A minibinder against a nuclear transport factor 2 family protein, design by design

The target is a nuclear transport factor 2 family protein from Actinomycetota, possibly a single domain of it: MTDPRLDEWELERLIARYADGVSRRDWTGLAELFEPDAALRLDLIDRPARTLHGPDEILGFIAGAVERFDFFEFVALNVLGVLSTDPDGARRRGDGSVADGSGARIRTHMCEVRRHGPDDPDAGCWSTAFGLYQDVVVRRGGKWRFAERSYRSLARTGTVATRDGLVFPPPRLRTEP
The starting binder, a 66-residue minibinder: HESEEEILEDYIERLEIIAEILEQMIRQAESSDDDGQDDEDKEALLRMLRRVLAKVRRQLERAQGS

A model of the two together, with the target as the first chain:
Amino acid sequence: MTDPRLDEWELERLIARYADGVSRRDWTGLAELFEPDAALRLDLIDRPARTLHGPDEILGFIAGAVERFDFFEFVALNVLGVLSTDPDGARRRGDGSVADGSGARIRTHMCEVRRHGPDDPDAGCWSTAFGLYQDVVVRRGGKWRFAERSYRSLARTGTVATRDGLVFPPPRLRTEP
Amino acid sequence: HESEEEILEDYIERLEIIAEILEQMIRQAESSDDDGQDDEDKEALLRMLRRVLAKVRRQLERAQGS
């Protein structure tokens, strides 16, 4: 009999592995968390939606995006995982484990804490970025992997100058689902 | 080829740095004069920063206790 908390723990572990990997810039290790045909959909506040395909394109984009920071930490705030609501989607094996091919969804609120690097216009300043990931994940080879990630930018601070302290957020930092 | 111990020590150091930065951000936001900006935006920012700080402190306790 599988403990429901074990299922939830496994889904949370996937997000924890992602958070650790991206913060350590372990792009090779992170690639193993994605299905080969995984997609990342980006819904940024002031830009058209964009979709990236496959671990190489997804992680290449992320690596480029974080390169401007000489400190970067992905902090997962709230991780809610639910096995598929399809009546046949979350099957159990004889040993109680979730069967391969099963699906789940994970909703993660997160914050990036960053320091801007020496070549950035805001060099030396700290900033935060808040977002929401909505993930579709699938179990393969006894492991959960991302099949689809959808990111929505929710809010960010302005840069914090080392001499000027915290800058008040711009009006567009209002949080919306 | 970082060892498990080196990875953990690096993680703890990063969490300590973040906690200090978040505390500074919170104190500065709490003490700032309103320049006519929305008080609701300031409160939302503080709520978000405090939530991150609380999470970082829990992660730090867990990492140092293992």
């Amino acid at each position: 009999m599988t403990d429901p908390r074990l299922d939830e723990w496994e889904l949370e572990r996937l997000i924890a592995r992602y958070a650790d990997g991206v913060s350590r810039r372990d792009w090779t290790g992170l690639a193993e968390l994605f299905e080969p045909d995984a997609a990342l959909r980006l819904d940024l506040i002031d830009r058209p939606a964009r979709t990236l395909h496959g671990p190489d394109e997804i992680l290449g984009f992320i690596a480029g995006a974080v390169e401007r920071f000489d400190f970067f930490e992905f902090v997962a705030l709230n991780v809610l995982g639910v096995l598929s609501t399809d009546p046949d989607g979350a099957r159990r094996r004889g040993d109680g484990s979730v069967a391969d091919g099963s699906g789940a969804r994970i909703r993660t609120h997160m914050c990036e804490v960053r320091r801007h690097g020496p070549d950035d216009p805001d060099a030396g300043c700290w900033s935060t970025a808040f977002g929401l990931y909505q993930d579709v994940v699938v179990r393969r080879g006894g492991k959960w992997r991302f099949a689809e990630r959808s990111y929505r930018s929710l809010a960010r601070t302005g840069t914090v100058a080392t001499r000027d302290g915290l800058v008040f957020p711009p009006p567009r930092l209002r949080t919306e689902p | 080829h970082e060892s498990e111990e080196e990875i953990l020590e690096d993680y703890i150091e990063r969490l300590e740095i973040i906690a200090e930065i978040l505390e500074q951000m919170i104190r500065q936001a709490e003490s700032s004069d309103d320049d006519g900006q929305d008080d609701e935006d300031k409160e939302a920012l503080l709520r978000m920063l405090r939530r991150v700080l609380a999470k970082v402190r829990r992660q730090l306790e867990r990492a140092q206790g293992s």
Every structure and every binding effect described here was computed, and none has been measured.

1. The first design carries M25Q/A29L, two mutations on helix 1 of the binder. In the starting design, which is the first working design, Met25 packs against Trp126 and Thr128 of the target, while Ala29 only grazes the target's Leu166. With M25Q/A29L, the association of this binder with the target seems to deteriorate in the model. Leu29 now packs on Leu166, but Gln25 makes only light contact with Trp126, Ser127, Thr128 and Thr157. A polar side chain probably suits the face of Trp126 less well than methionine does. The starting design remains the working design.

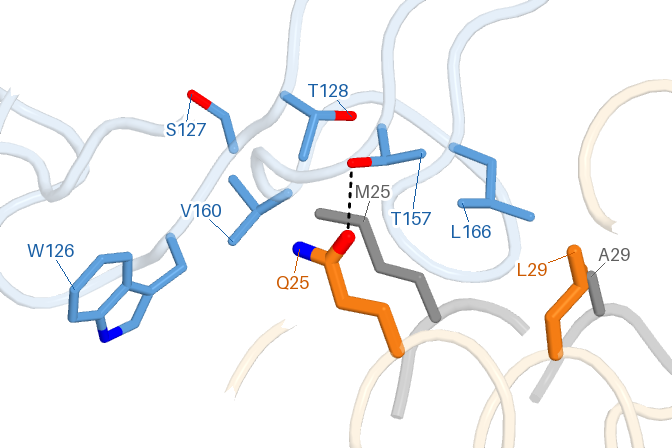
M25Q and A29L (old side chains gray, new ones orange) beside target residues Trp126, Thr128 and Leu166 (blue). Each close-up shows one of several predicted models, with close polar atoms joined by dashes; some don't hold up in repeat predictions, and the text doesn't count them.

2. Next comes R14N/I17W/I21V, again on helix 1. Arg14 packs on the target's Phe71 and forms a salt bridge with Glu73, Ile17 sits against Phe71 and Trp126, and Ile21 rests on Trp126. The R14N/I17W/I21V mutations severely compromise predicted affinity for the target. The model no longer settles on one way of docking, so the new contacts cannot be read. Losing the positive charge opposite Glu73 may contribute, though three neighboring changes came at once. None is kept.

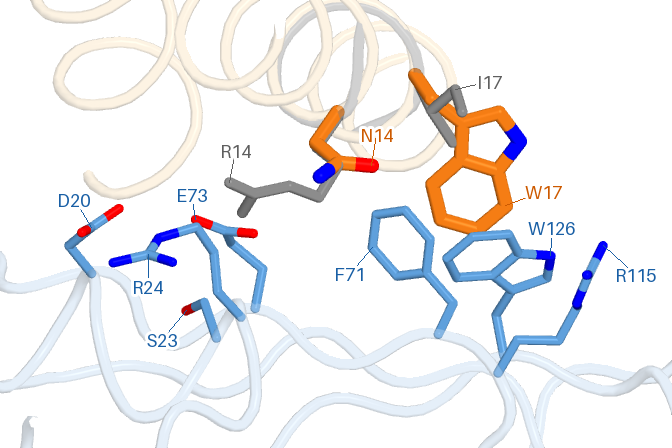
R14N and I17W, laid onto the earlier design's pose, near target residues Phe71, Glu73 and Trp126.

3. M48L/R51K/K55D moves to helix 2. Met48 packs on Phe130 and Ala155 of the target, Arg51 lightly touches Leu77, Asn78 and His109, and Lys55 lies against Leu77. Model output for M48L/R51K/K55D: heavily impaired binding to the target. Leu48 keeps Phe130 but not Ala155, Lys51 has no lasting contact, and Asp55 still packs on Leu77. The contacts given up at positions 48 and 51 may explain the drop, but the design cannot say which matters more. The working design is unchanged.

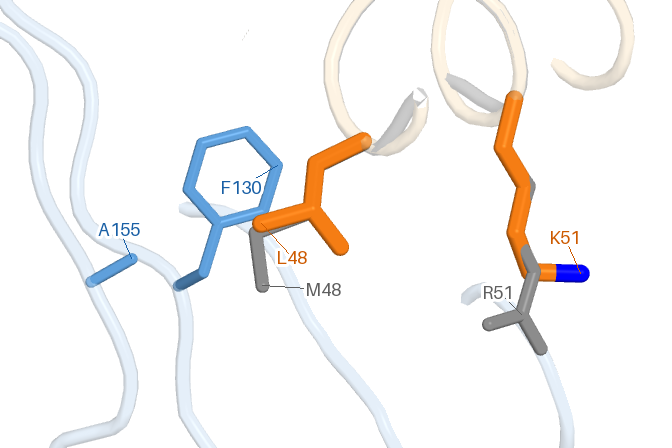
M48L and R51K, with the old binder laid onto the new pose, near target residues Phe130 and Ala155.

4. Q28L/L45V/K55E spans both helices. Gln28 skims Val160 and Gly165 of the target, Leu45 skims Thr157, and Lys55 packs on Leu77. With Q28L/L45V/K55E, this binder is predicted to grip the target about the same. Leu28 loses its light contact, Val45 now packs on the target's Phe168, and Glu55 still lies against Leu77. The small loss and small gain may offset each other. Glu55 also suggests that this position need not be positively charged. With no gain to bank, the set is dropped.

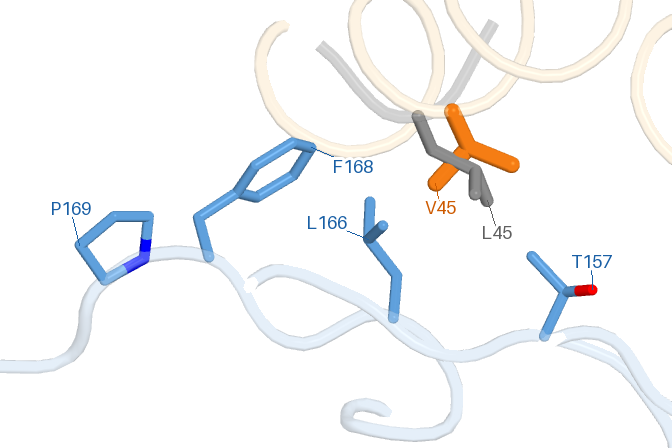
L45V near target residues Thr157, Leu166 and Phe168.

5. D38G/M48V pairs a loop change with another test of position 48. Asp38 touches nothing on the target, whereas Met48 packs on Phe130 and Ala155. For the D38G/M48V variant, the predicted binding affinity declines sharply. Gly38 is as free of contacts as Asp38 was. Val48 keeps Phe130 but loses Ala155, and the whole binder shifts, bringing Leu45 onto the target's Leu166. Valine is shorter than methionine, so it may fill this spot poorly. Both mutations are set aside.

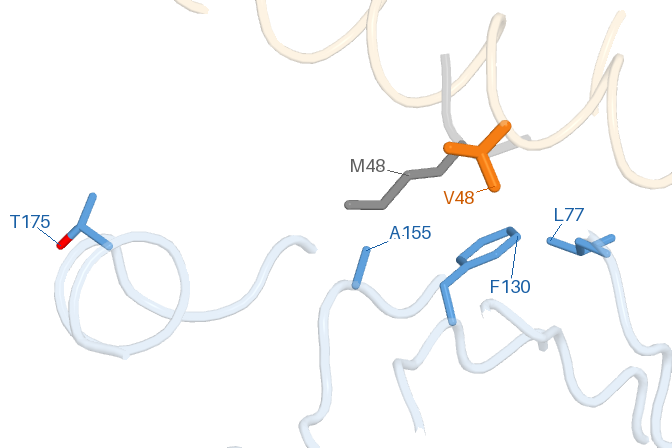
M48V near target residues Phe130 and Ala155.

6. D38G returns, this time with Q59E on helix 2. Asp38 has no target contact, and Gln59 just brushes Val75. With D38G/Q59E, the association of this binder with the target seems to hold, as far as the model can tell. Neither new residue keeps a steady contact, which fits two positions that contribute little. The result also helps in reading the previous design: since D38G is tolerated here, M48V becomes the likelier cause of that decline. The working design stays as it was.

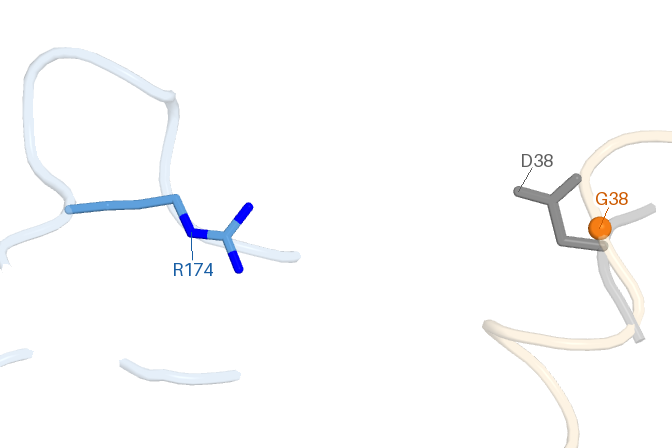
D38G in the binder's loop, with target residue Arg174.

7. I7E/R14Y/D38Y combines two helix 1 mutations with one in the loop. Ile7 and Asp38 make no steady contact with the target, while Arg14 has its packing on Phe71 and its salt bridge with Glu73. The I7E/R14Y/D38Y mutations greatly compromise predicted affinity for the target. No trustworthy docked arrangement emerges, so the fate of each contact is unknown. Tyrosine is aromatic but cannot replace arginine's positive charge near Glu73, which may be part of the problem. The set is not carried forward.

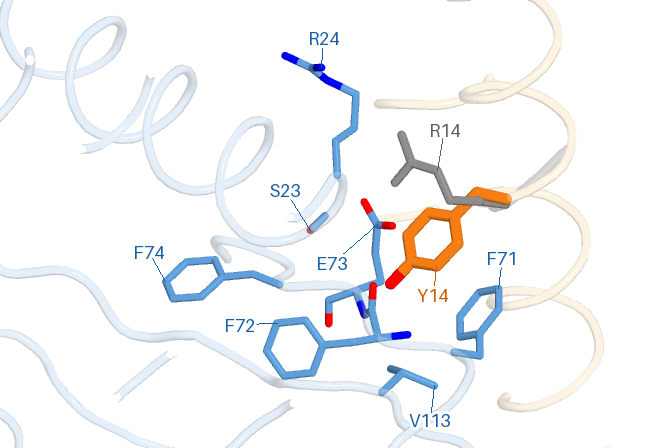
R14Y, laid onto the earlier design's pose, near target residues Phe71 and Glu73.

8. I21Y/K42Y/L45I adds bulk at two positions and reshapes a third. Ile21 packs on Trp126 of the target, Lys42 lightly touches Phe168, and Leu45 lightly touches Thr157. Model output for I21Y/K42Y/L45I: impaired binding to the target. Yet the new residues touch more: Tyr21 reaches Val113, Trp126 and Thr128, Tyr42 packs on Arg163 and Leu166, and Ile45 meets Phe130, Leu166 and Phe168. The binder shifts, however, and Met25 loses Trp126 and Thr128. The larger side chains may gain their contacts at the expense of the original fit. The working design stands.

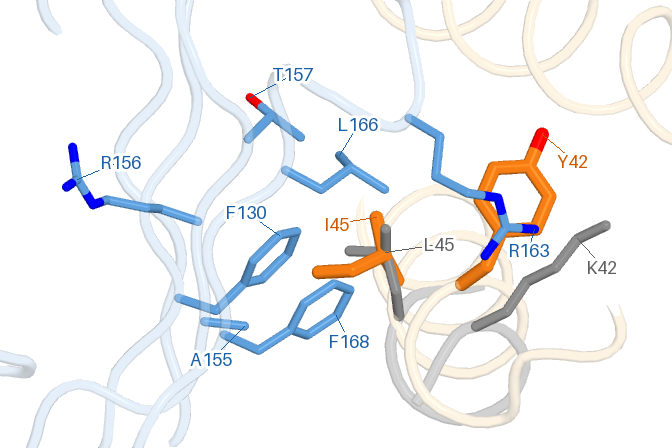
L45I and K42Y near target residues Phe130, Arg163, Leu166 and Phe168.

9. Y11F/R14K/R51L includes a gentler change at position 14, one that keeps the positive charge. Tyr11 grazes Glu73 of the target, Arg14 packs on Phe71 and pairs with Glu73, and Arg51 grazes Leu77, Asn78 and His109. With Y11F/R14K/R51L, this binder is predicted to grip the target far worse. Lys14 keeps the salt bridge with Glu73 but loses Phe71, and neither Phe11 nor Leu51 holds a steady contact. If position 14 is involved, charge alone seems not to be enough there. All three mutations are discarded.

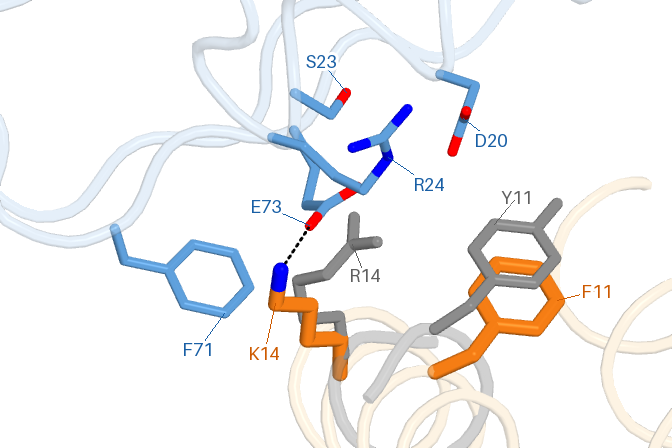
R14K and Y11F near target residues Phe71 and Glu73.

10. D38E/L45W/L49I changes the loop and two helix 2 leucines. Asp38 is free of the target, Leu45 skims Thr157, and Leu49 skims Thr128 and Phe130. For the D38E/L45W/L49I variant, the predicted binding affinity drops steeply. The docked pose is too uncertain to show what the new residues do. Tryptophan is much larger than leucine and may not fit at position 45, but the contacts cannot confirm it. The working design is still the starting one.

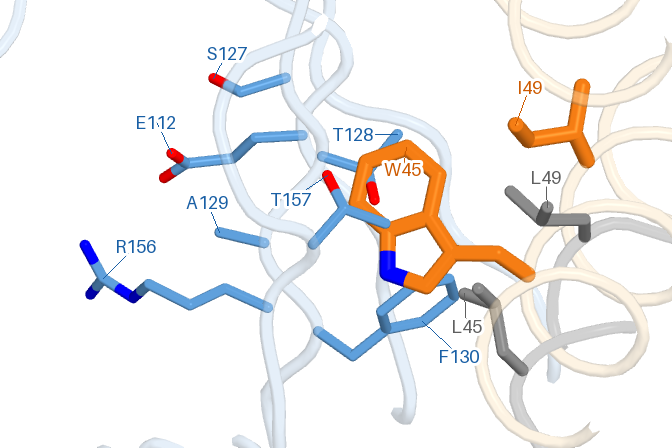
L45W and L49I, laid onto the earlier design's pose, near target residues Thr128, Phe130 and Thr157.

11. E4P/I18A/M48Y touches both helices. Glu4 makes no contact with the target, Ile18 packs on Phe71, Glu73 and Val113, and Met48 packs on Phe130 and Ala155. With E4P/I18A/M48Y, the association of this binder with the target seems to improve in the model. Pro4 still touches nothing, Ala18 only grazes Phe71 and Val113, and Tyr48 packs on Phe130. Elsewhere, Arg14 now packs on Glu73 and Leu22 on Val113. An aromatic ring facing Phe130 may help, but the three mutations were not separated. All three enter the working design.

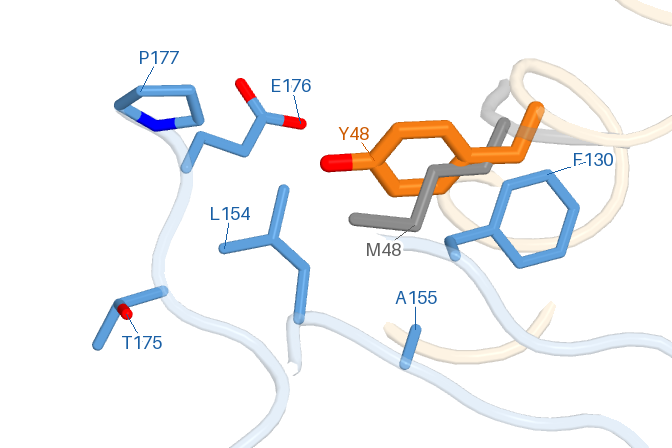
M48Y near target residues Phe130 and Ala155.

12. I7A/R14L/A29V is built on that new working design. Ile7 lightly touches Arg24 of the target, Arg14 packs on Phe71 and Glu73 and keeps its salt bridge with Glu73, and Ala29 packs on Leu166. The I7A/R14L/A29V mutations drastically compromise predicted affinity for the target. Once more the model finds no dependable pose. Leucine can offer a greasy surface to Phe71 but no charge to Glu73, a plausible part of the loss. The working design keeps Ile7, Arg14 and Ala29.

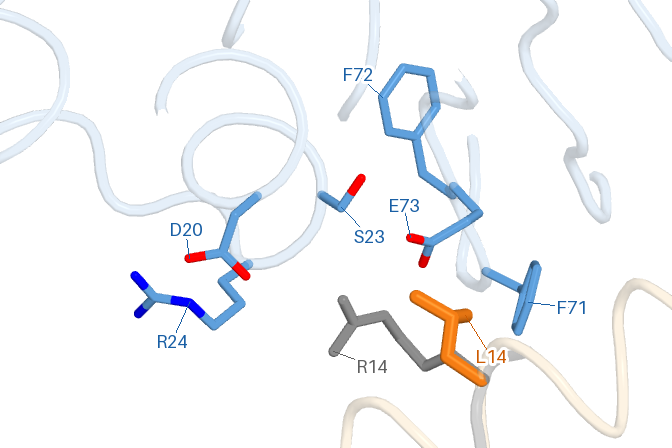
R14L, laid onto the earlier design's pose, near target residues Phe71 and Glu73.

13. L45M/V52A alters two helix 2 positions. Leu45 now packs on Thr157, Leu166 and Phe168 of the target, and Val52 on Val75, Leu77, Cys111 and Phe130. Model output for L45M/V52A: improved binding to the target. Met45 packs on Ala155, Arg156, Thr157 and Phe168, while the smaller Ala52 keeps only Cys111 and Phe130. On helix 1, Arg14 adds a salt bridge with Asp20, and Ala18 and Ile21 both pack on Val113. Trimming position 52 may let the helices sit closer, though neither mutation was tried alone. Both join the working design.

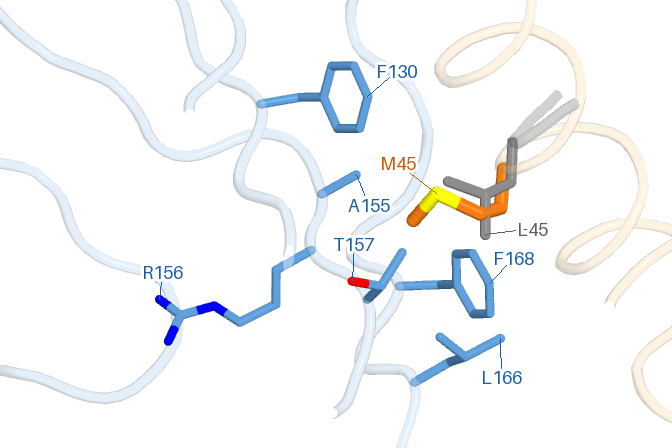
L45M near target residues Ala155, Arg156, Thr157 and Phe168.

14. M25Q/G36Q/Q37N revisits position 25 in this new setting. Met25 packs on Trp126, Ser127 and Thr128 of the target, while Gly36 and Gln37, in the loop, touch nothing. With M25Q/G36Q/Q37N, this binder is predicted to grip the target about the same. Gln25 forms a hydrogen bond to Thr128, and the loop residues remain without contacts. The salt bridge from Arg14 to Asp20 disappears, as do the contacts of Met45 with Ala155 and Arg51 with His109. The new polar contact may compensate for the lost packing. Met25 stays.

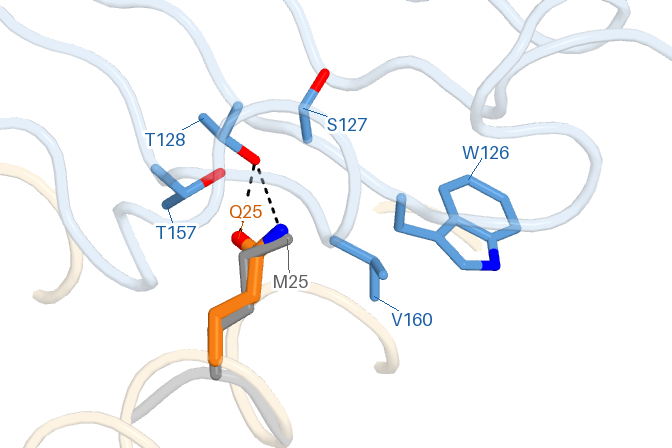
M25Q, with its two loop companions not drawn, near target residues Trp126, Ser127 and Thr128.

15. M25Q/D33T/D41K tests the same glutamine with different partners. Met25 has the contacts just described, Asp33 in the loop has none, and Asp41 on helix 2 packs on the target's Phe168. For the M25Q/D33T/D41K variant, the predicted binding affinity holds steady. Gln25 again bonds to Thr128, Thr33 touches nothing, and Lys41 still packs on Phe168. Leu22 gains Thr128, while Arg14 loses Asp20, Arg51 loses His109 and Ala52 loses Cys111. As before, the polar contact may offset lost packing. The working design is not replaced.

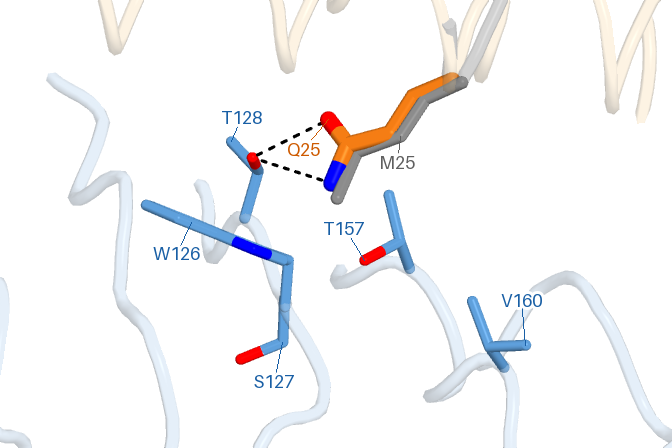
M25Q, seen in the second of its two later settings, near target residues Trp126, Ser127 and Thr128.

The best design overall is therefore the one from the thirteenth round, carrying E4P/I18A/L45M/M48Y/V52A, and it is predicted to bind better than the start: HESPEEILEDYIERLEIAAEILEQMIRQAESSDDDGQDDEDKEAMLRYLRRALAKVRRQLERAQGS

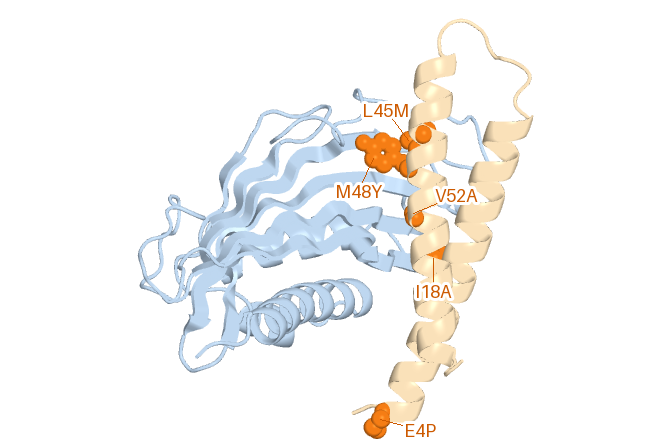
The whole final complex, target pale blue and binder pale orange, with the side chains changed from the start shown as orange spheres.

What does this target seem to want from a binder? On helix 1, the predictions favor arginine at position 14, where it can pack on Phe71 and pair with Glu73 and Asp20. Asn, Tyr, Lys and Leu all appear in designs predicted to be far weaker, though always in company. Ile17 and Ile21 offer greasy surface to Trp126, and the sets that replaced them fared poorly. Small alanine is accepted at 18. At 25, methionine packs well, but glutamine appears tolerable in the later design.

On helix 2, position 48 faces Phe130 and favors tyrosine; leucine and valine appear in weaker designs, with the evidence against valine the clearer. Position 45 suits flexible methionine near Ala155 and Phe168, and the set with bulky tryptophan did badly. Alanine works at 52, and arginine is best kept at 51. Position 55 tolerates a change of charge.

The predictions advise against disturbing Arg14, or adding bulk merely to collect contacts. Loop changes such as D38G cost little and gain little. Since the improvements came in sets, the credit due to each mutation remains open.